The target was dTDP-4-dehydrorhamnose 3,5-epimerase from Agrococcus.

Target sequence: MQIIEFETQETTIEGLALIRMKQVIEDRGTVREFFRASAFEAAGIPLPAFRQVNVTETNPGAIRGMHGEAMVKLIAIAHGTAWGAWVDARPESPTRGAVFQTPLEPGVQIIVPEGVCNGFQSTGDSPTQYVYCFTDEWVPGMTGVAITPLDPALGIDWPLPVDTGDRSRISEKDLAAPTLAEVLARG

Starting minibinder: SWLVELQDRFLERLAPNLRRQARAKDPGIPPAELEAQVAAVVRRIEDRFAEQNPAFAEELERRRR

Backbone model:
């Protein structure tokens, strides 16, 4: 039996925190502690109650993003692997314009602050089950920000080829979203 | 560190996935060209990891000798 302890890691984006989940590994498999409020509190990163949890199934090579909402989110992978990327689009942030990117897999989570854009590419040989724990309920038309994941200024190293002509790989809405420079110019 | 382990696991999975994607797009791709494409992507990802994680950078320097 192996026990992996809960751990947090700061990133280059203010308030964006990488988490290693507490996990117990034994001959039948792994139990992952998805959320324990006291662990987050002890680490200095308390979260509001979750109001909505979504799971997306994303086929290999497909990209979703870059989307920021007016709420904090906790992100996890339930199955598969991804390349995660985040962009700080907050006009008043000390890390305004910063980009962070990292692999994601089961056992890794990330806290995404309000106004930080989230995106990922599914990188495995099976669909990625990407979990969004929202601290508010998502509604059509809610305040948010979008940036095209293909903006060259982001410098995101998407590991798998991106075919801009293939809507199974990237949606028209995500492809057509503004650049970071355009978003930051709005203030 | 656990970040180095995460980065290593990702890299171990990456090359097989890249080969599969490239062969699906071009089933007749010459093996030398395939491996060159895979190596270029792997190196780009390694460089990104090294930029973000000093422990990975130290390990990478040792591996590339």
């Amino acid at each position: 039996m192996q026990i992996i302890e809960f751990e947090t890691q700061e990133t280059t984006i203010e308030g964006l925190a990488l988490i290693r989940m507490k996990q117990v590994i034994e001959d039948r498999g792994t139990v992952r502690e998805f959320f324990r409020a006291s662990a987050f509190e002890a680490a200095g990163i308390p979260l509001p109650a979750f109001r909505q949890v979504n799971v997306t199934e994303t086929n290999p090579g497909a990209i979703r993003g870059m989307h920021g909402e007016a709420m904090v989110k906790l992100i996890a992978i339930a199955h598969g692997t991804a390349w995660g990327a985040w962009v700080d689009a907050r006009p008043e942030s000390p890390t305004r314009g910063a980009v962070f990117q990292t692999p994601l897999e089961p056992g890794v989570q990330i806290i995404v602050p309000e106004g930080v854009c989230n995106g990922f590419q599914s990188t495995g040989d099976s669909p990625t089950q990407y979990v969004y724990c929202f601290t508010d309920e998502w509604v059509p038309g809610m305040t948010g920000v979008a940036i095209t994941p293909l903006d060259p200024a982001l410098g995101i190293d998407w590991p798998l080829p991106v075919d801009t002509g293939d809507r199974s790989r990237i949606s028209e809405k995500d492809l057509a979203a503004p650049t970071l420079a355009e978003v930051l110019a709005r203030g | 560190s656990w970040l180095v382990e995460l980065q290593d696991r990702f890299l171990e999975r990456l090359a097989p996935n890249l080969r599969r994607q490239a062969r699906a797009k071009d089933p007749g791709i010459p093996p030398a060209e395939l491996e060159a494409q895979v190596a270029a992507v792997v190196r780009r990802i390694e460089d990104r990891f090294a930029e973000q994680n000093p422990a990975f950078a130290e390990e990478l320097e040792r591996r590339r000798r």

All structures and binding outcomes described here were computed, and none was measured.

The first step introduced L3A+R13T into the starting design, the current lead. Binder L3 had rested against target Q9, while R13 had touched target T81 and formed a salt bridge with E105. With these mutations, the binder ranked below the lead in predicted binding and was set aside. A3 only grazed Q9, T13 made no lasting contact, and binder W2 lost its hydrogen bond to target E7. Either shortened side chain could have been responsible.

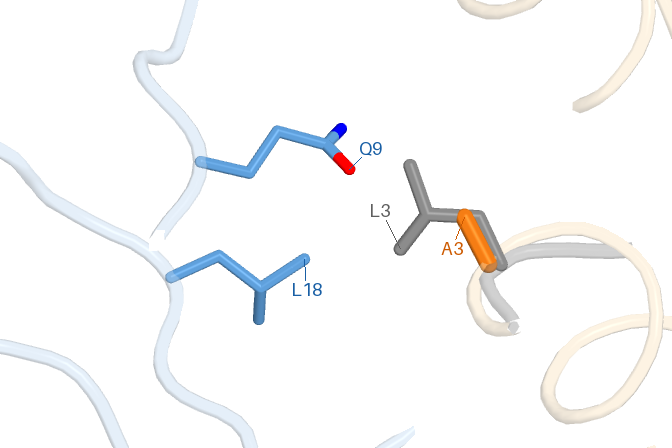
L3A beside target Q9 and L18, with the old side chain gray, the new one orange and target residues blue. Dashes in these pictures mark polar contacts in a single prediction; only those that persist from model to model count as bonds in the text.

Step 2 paired L6M+R13S. Binder L6 had lain against target P103, E105 and V108, and R13 against T81 and E105. The variant was predicted to match the current lead, which stayed in place. Methionine, also hydrophobic, kept the leucine's partners, whereas serine lost the arginine's. The R13 salt bridge therefore seemed dispensable, casting some suspicion on L3A in the previous step.

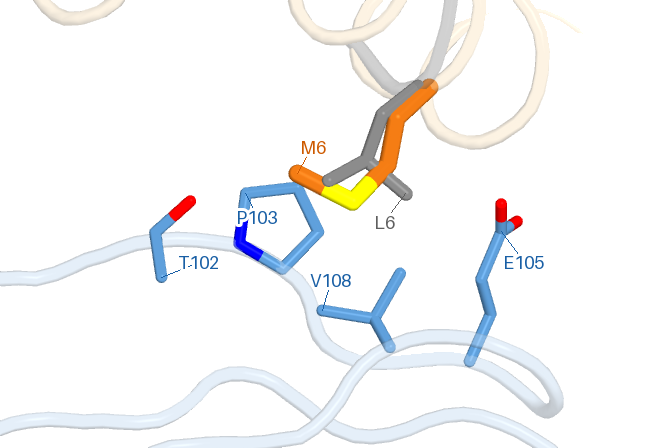
L6M among target T102, P103, E105 and V108.

Step 3 tested W2H+N17D. Binder W2 had hydrogen-bonded to target E7 and covered target L18, I19 and R20; N17 had bonded to the target's T123 backbone and touched G124. Engineered into the current lead, the mutations preserved modelled binding but were not retained. The smaller H2 reached only target R20, while D17 bonded to the G124 backbone. Binder Q21 gained contact with target P161, and Q52 lost target F100, so gains and losses may have balanced.

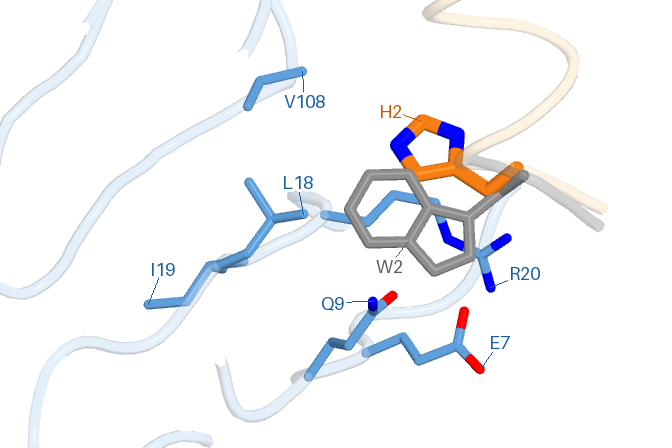
W2H beside target E7, L18, I19 and R20.

In step 4, L6F+Q21I replaced the leucine at target P103, E105 and V108 and a glutamine that had touched target L160 and hydrogen-bonded to R169. The prediction placed this binder alongside the current lead, which was kept. F6 added target L104, and I21 met L160 and P161. The extra nonpolar contact possibly offset the missing hydrogen bond.

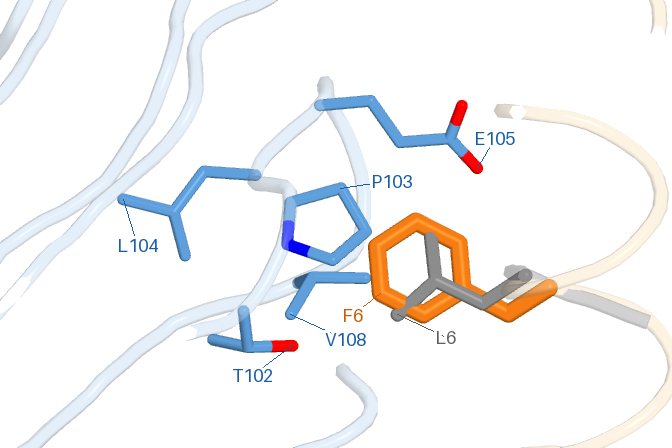
L6F among target P103, L104, E105 and V108.

Step 5 combined F10L+R44S. Binder F10, on the first helix, had nestled among target W83, P103, T123 and P159. R44, on the second, had formed a salt bridge with target D157 and hydrogen bonds to the D157 and W158 backbone. The variant was predicted to underperform the current lead by a wide margin. It could not be placed reliably on the target, so no new contacts could be read. Losing an aromatic anchor, a charged anchor or both was a plausible cause.

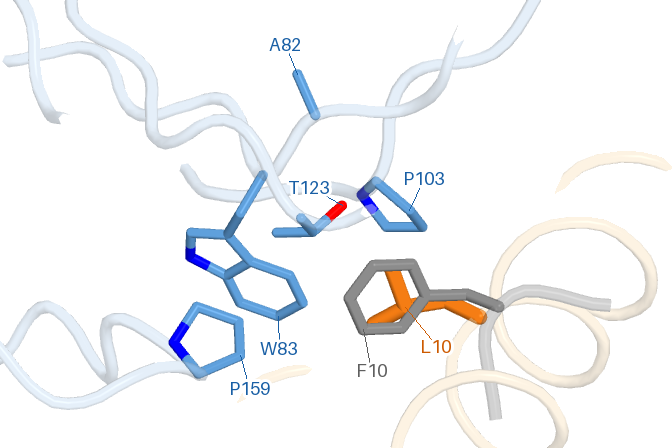
F10L with target W83, P103, T123 and P159.

Step 6 made R44M+Q52H. Binder R44 had held target D157 and W158, while Q52 had leaned on target F100 and bonded to the Q101 backbone. These mutations greatly loosened computed binding relative to the current lead. M44 still touched D157 but could not pair with its charge, H52 found no steady partner, and binder R48 lost contact with target Q101. The second helix's polar interactions appeared important, although the two mutations were not separated.

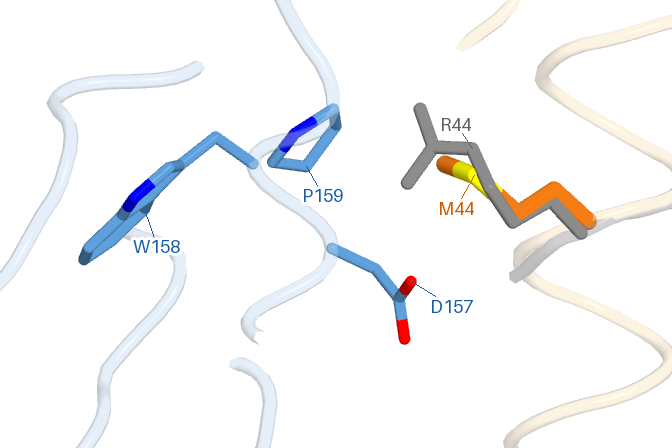
R44M beside target D157, W158 and P159.

Step 7 introduced Q21W+F49I. Binder Q21 had contacted target L160 and R169, and F49 had lain against target W83 and P103. With this pair, the binder ranked above the current lead in predicted binding and replaced it. W21 spread across target P60, G61, L160, P161 and R169, while I49 kept only W83. Binder Q7, L14 and Q52 also settled against target P103, P159 and Q101, respectively. The broad indole ring probably suited these proline-bearing loops, though F49I may have contributed.

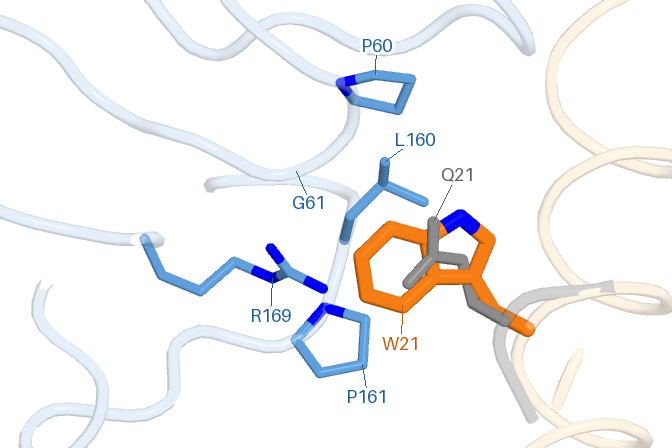
Q21W among target P60, G61, L160, P161 and R169.

Step 8 added D8N+N17V to that design. Binder D8 had made no steady target contact, and N17 had bonded to the target's T123 backbone and touched G124. The variant was predicted to outbind the current lead and was carried forward. N8 remained unengaged, while V17 turned to target L160, which binder W21 also touched. Valine may have extended a hydrophobic cluster there, but removing the charge at position 8 could also have helped.

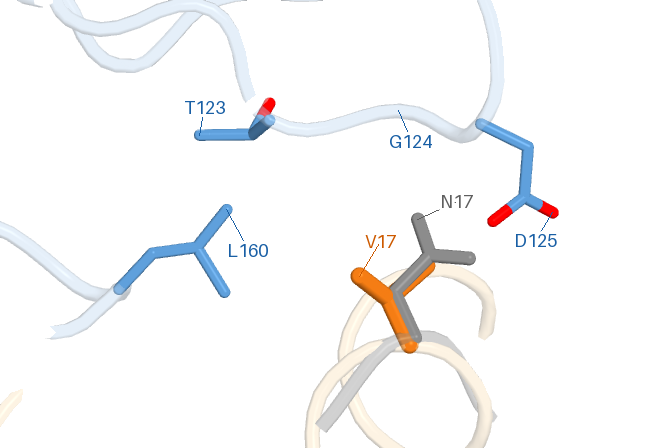
N17V near target T123, G124, D125 and L160.

In step 9, R9H+F10V altered an arginine that had formed a salt bridge with target E105 and the phenylalanine among target W83, P103, T123 and P159. Built into the current lead, the mutations loosened modelled binding. H9 held E105 through a hydrogen bond instead, and V10 touched target T81, P103 and E105, giving up W83, T123 and P159. As with leucine earlier, a smaller aliphatic residue seemed a poor substitute for the ring, though the lost salt bridge may also have mattered.

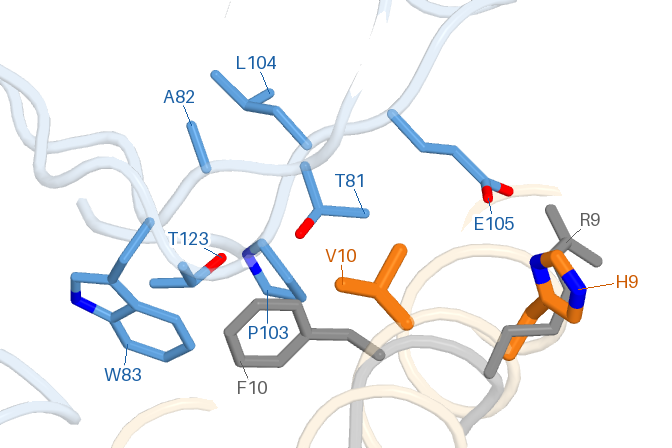
R9H+F10V with target T81, W83, P103, E105 and T123.

Step 10 tried L6M+R13H. Binder L6 had touched target P103, E105 and V108, and R13 had paired with E105. Predicted binding was about level with the current lead, which was retained. M6 kept the same neighbors, H13 had no stable partner, and binder F10 lost target P159. Again the salt bridge from position 13 appeared to add little.

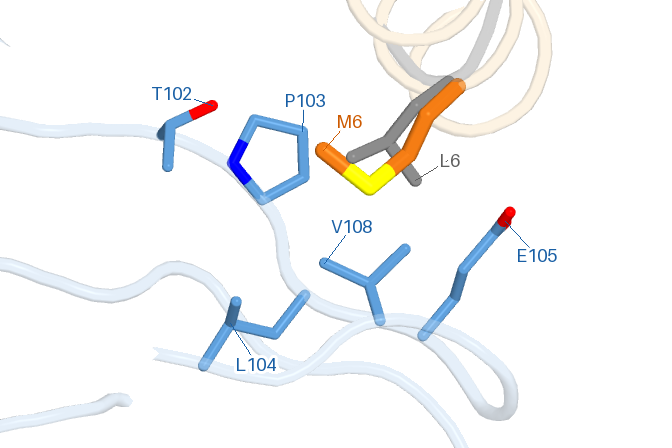
L6M beside target P103, L104, E105 and V108.

Step 11 made W2Y+L14W. Binder W2 had bonded to target E7 and covered target L18, I19, R20 and V108, while L14 had touched target P159. The variant was expected to bind far more weakly than the current lead. Y2 lost E7 and I19 but bonded to the target's G107 backbone, and W14 added target T123 and L160. Elsewhere, binder Q7 lost a hydrogen bond to target T102, and V41 left P159. Since histidine had been tolerated at position 2 in an earlier pair, crowding at position 14 was a reasonable suspect.

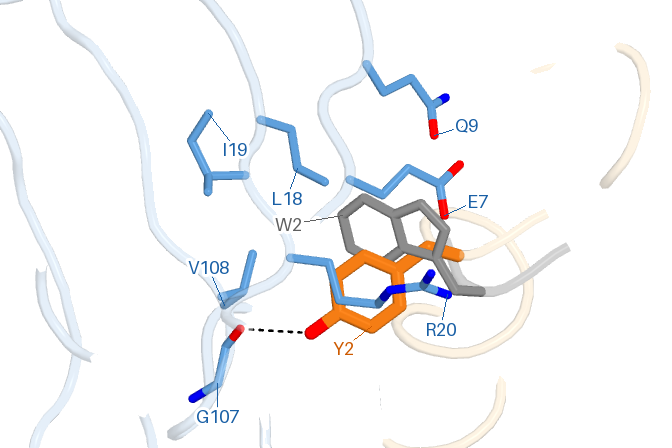
W2Y near target E7, L18, I19, R20, G107 and V108.

Step 12 combined L14F+V17E, replacing residues that had touched target P159 and L160, respectively. In the current lead, these mutations weakened predicted binding. F14 reached both P159 and L160, but E17 sat near the like-charged target D125. Binder R20 lost its salt bridge to D125, and V41 again left P159. Charge repulsion and added bulk were both plausible causes.

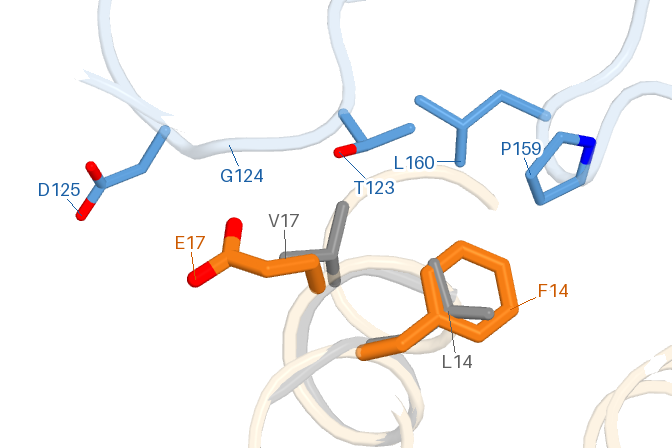
L14F+V17E with target D125, P159 and L160.

Step 13 tested L14F+R44Y. Binder L14 had rested on target P159, and R44 had engaged target D157 and the W158 backbone. This binder ranked below the current lead in computed binding. Y44 hydrogen-bonded to D157 but supplied neither the salt bridge nor the W158 bond. F14 added target T123 and L160, yet binder Q7, V41 and I45 lost interactions with target T102, P159 and D157, respectively. Besides any cost of removing the arginine, a ring at position 14 seemed to gain contacts at other residues' expense.

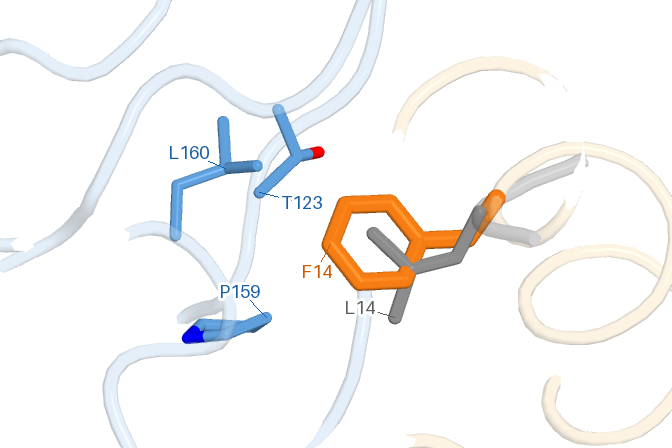
L14F beside target T123, P159 and L160.

Step 14 introduced Q7R+L14D. Binder Q7 had bonded to target T102 and touched P103, and L14 had met target P159. The variant was predicted to fall far short of the current lead, and its position on the target was too uncertain to assign contacts. Burying an aspartate against a nonpolar proline would probably have been costly, although the new arginine could have shared the blame.

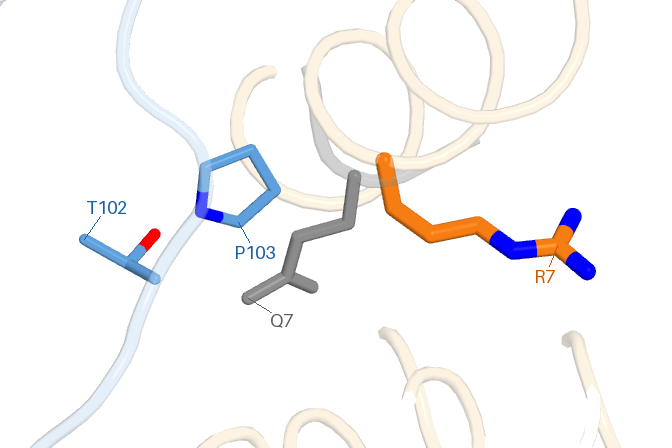
Q7R with target T102 and P103.

Step 15 made V41L+I45V. Binder V41 had touched target P159, and I45 had fitted against target W83, D157 and P159. Placed in the current lead, the mutations loosened modelled binding. L41 made no lasting contact despite its greater length, and V45 lost D157. Both residues remained hydrophobic, which suggested that this patch was sensitive to side-chain shape.

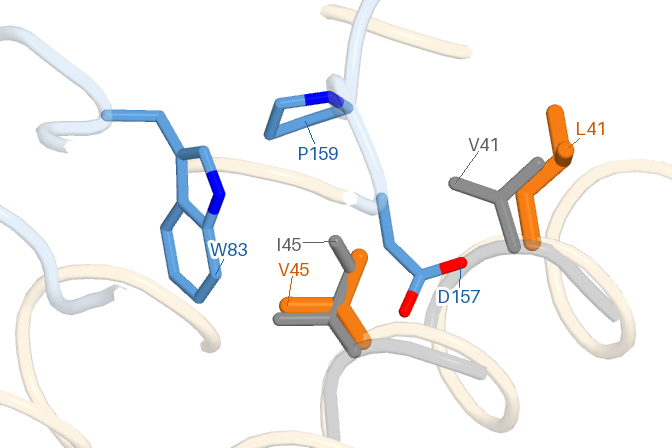
V41L+I45V near target W83, D157 and P159.

Step 16 paired Q7T+R20N. Binder Q7 had contacted target T102 and P103, and binder R20 had formed a salt bridge with target D125. The binder ranked alongside the current lead in predicted binding and was not adopted. T7 merely brushed P103, N20 had no steady partner, and binder Q52 lay less closely against target Q101. The lost contacts did not explain the unchanged result, unless they had contributed little.

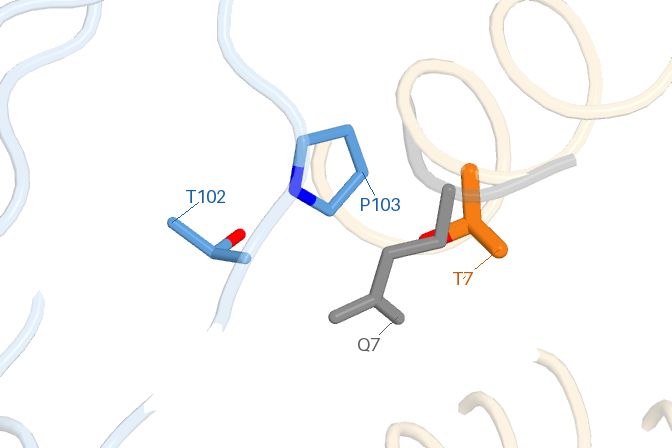
Q7T beside target T102 and P103.

Step 17 tested L18W+Q52M. Binder L18 had only skimmed target P159 and L160, while Q52 had lain against target F100 and Q101 and bonded to the latter's backbone. The variant was predicted to underperform the current lead. W18 covered target P159, L160 and P161, but binder V41 lost P159. M52 kept its neighbors without the hydrogen bond. That missing bond, crowding near P159, or both may have outweighed the added surface.

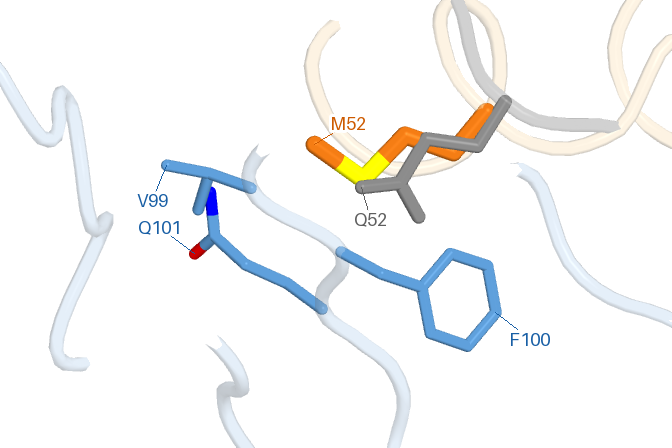
Q52M beside target V99, F100 and Q101.

The best design overall came from step 8. It carried D8N+N17V+Q21W+F49I and was predicted to bind far better than the start, with a confidently modelled interface.

Final sequence: SWLVELQNRFLERLAPVLRRWARAKDPGIPPAELEAQVAAVVRRIEDRIAEQNPAFAEELERRRR

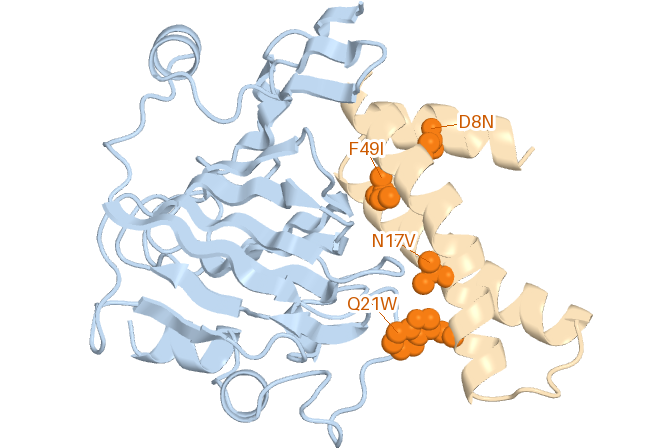
The final complex, with the target pale blue, the binder pale orange and the side chains that differ from the start as orange spheres.

The predictions favored a binder with a closely fitted hydrophobic center: phenylalanine at position 10, leucine at 14, valine at 41 and isoleucine at 45, gathered around target W83, P103 and P159. They favored extending that surface toward target L160 with valine at 17 and tryptophan at 21, although each arrived with a second mutation. Along the second helix, they preferred arginine at 44 for target D157 and glutamine at 52 for the target's Q101 backbone. Binder R48 also paired with D157 but was never varied.

In the pairs tried, binder position 6 accepted other large hydrophobic residues, and the salt bridges from positions 13 and 20 appeared optional. The predictions disfavored designs that shrank binder L3 or F10, replaced R44 or Q52, put an aromatic ring or a negative charge at 14, enlarged position 18, or pointed a glutamate from 17 toward target D125.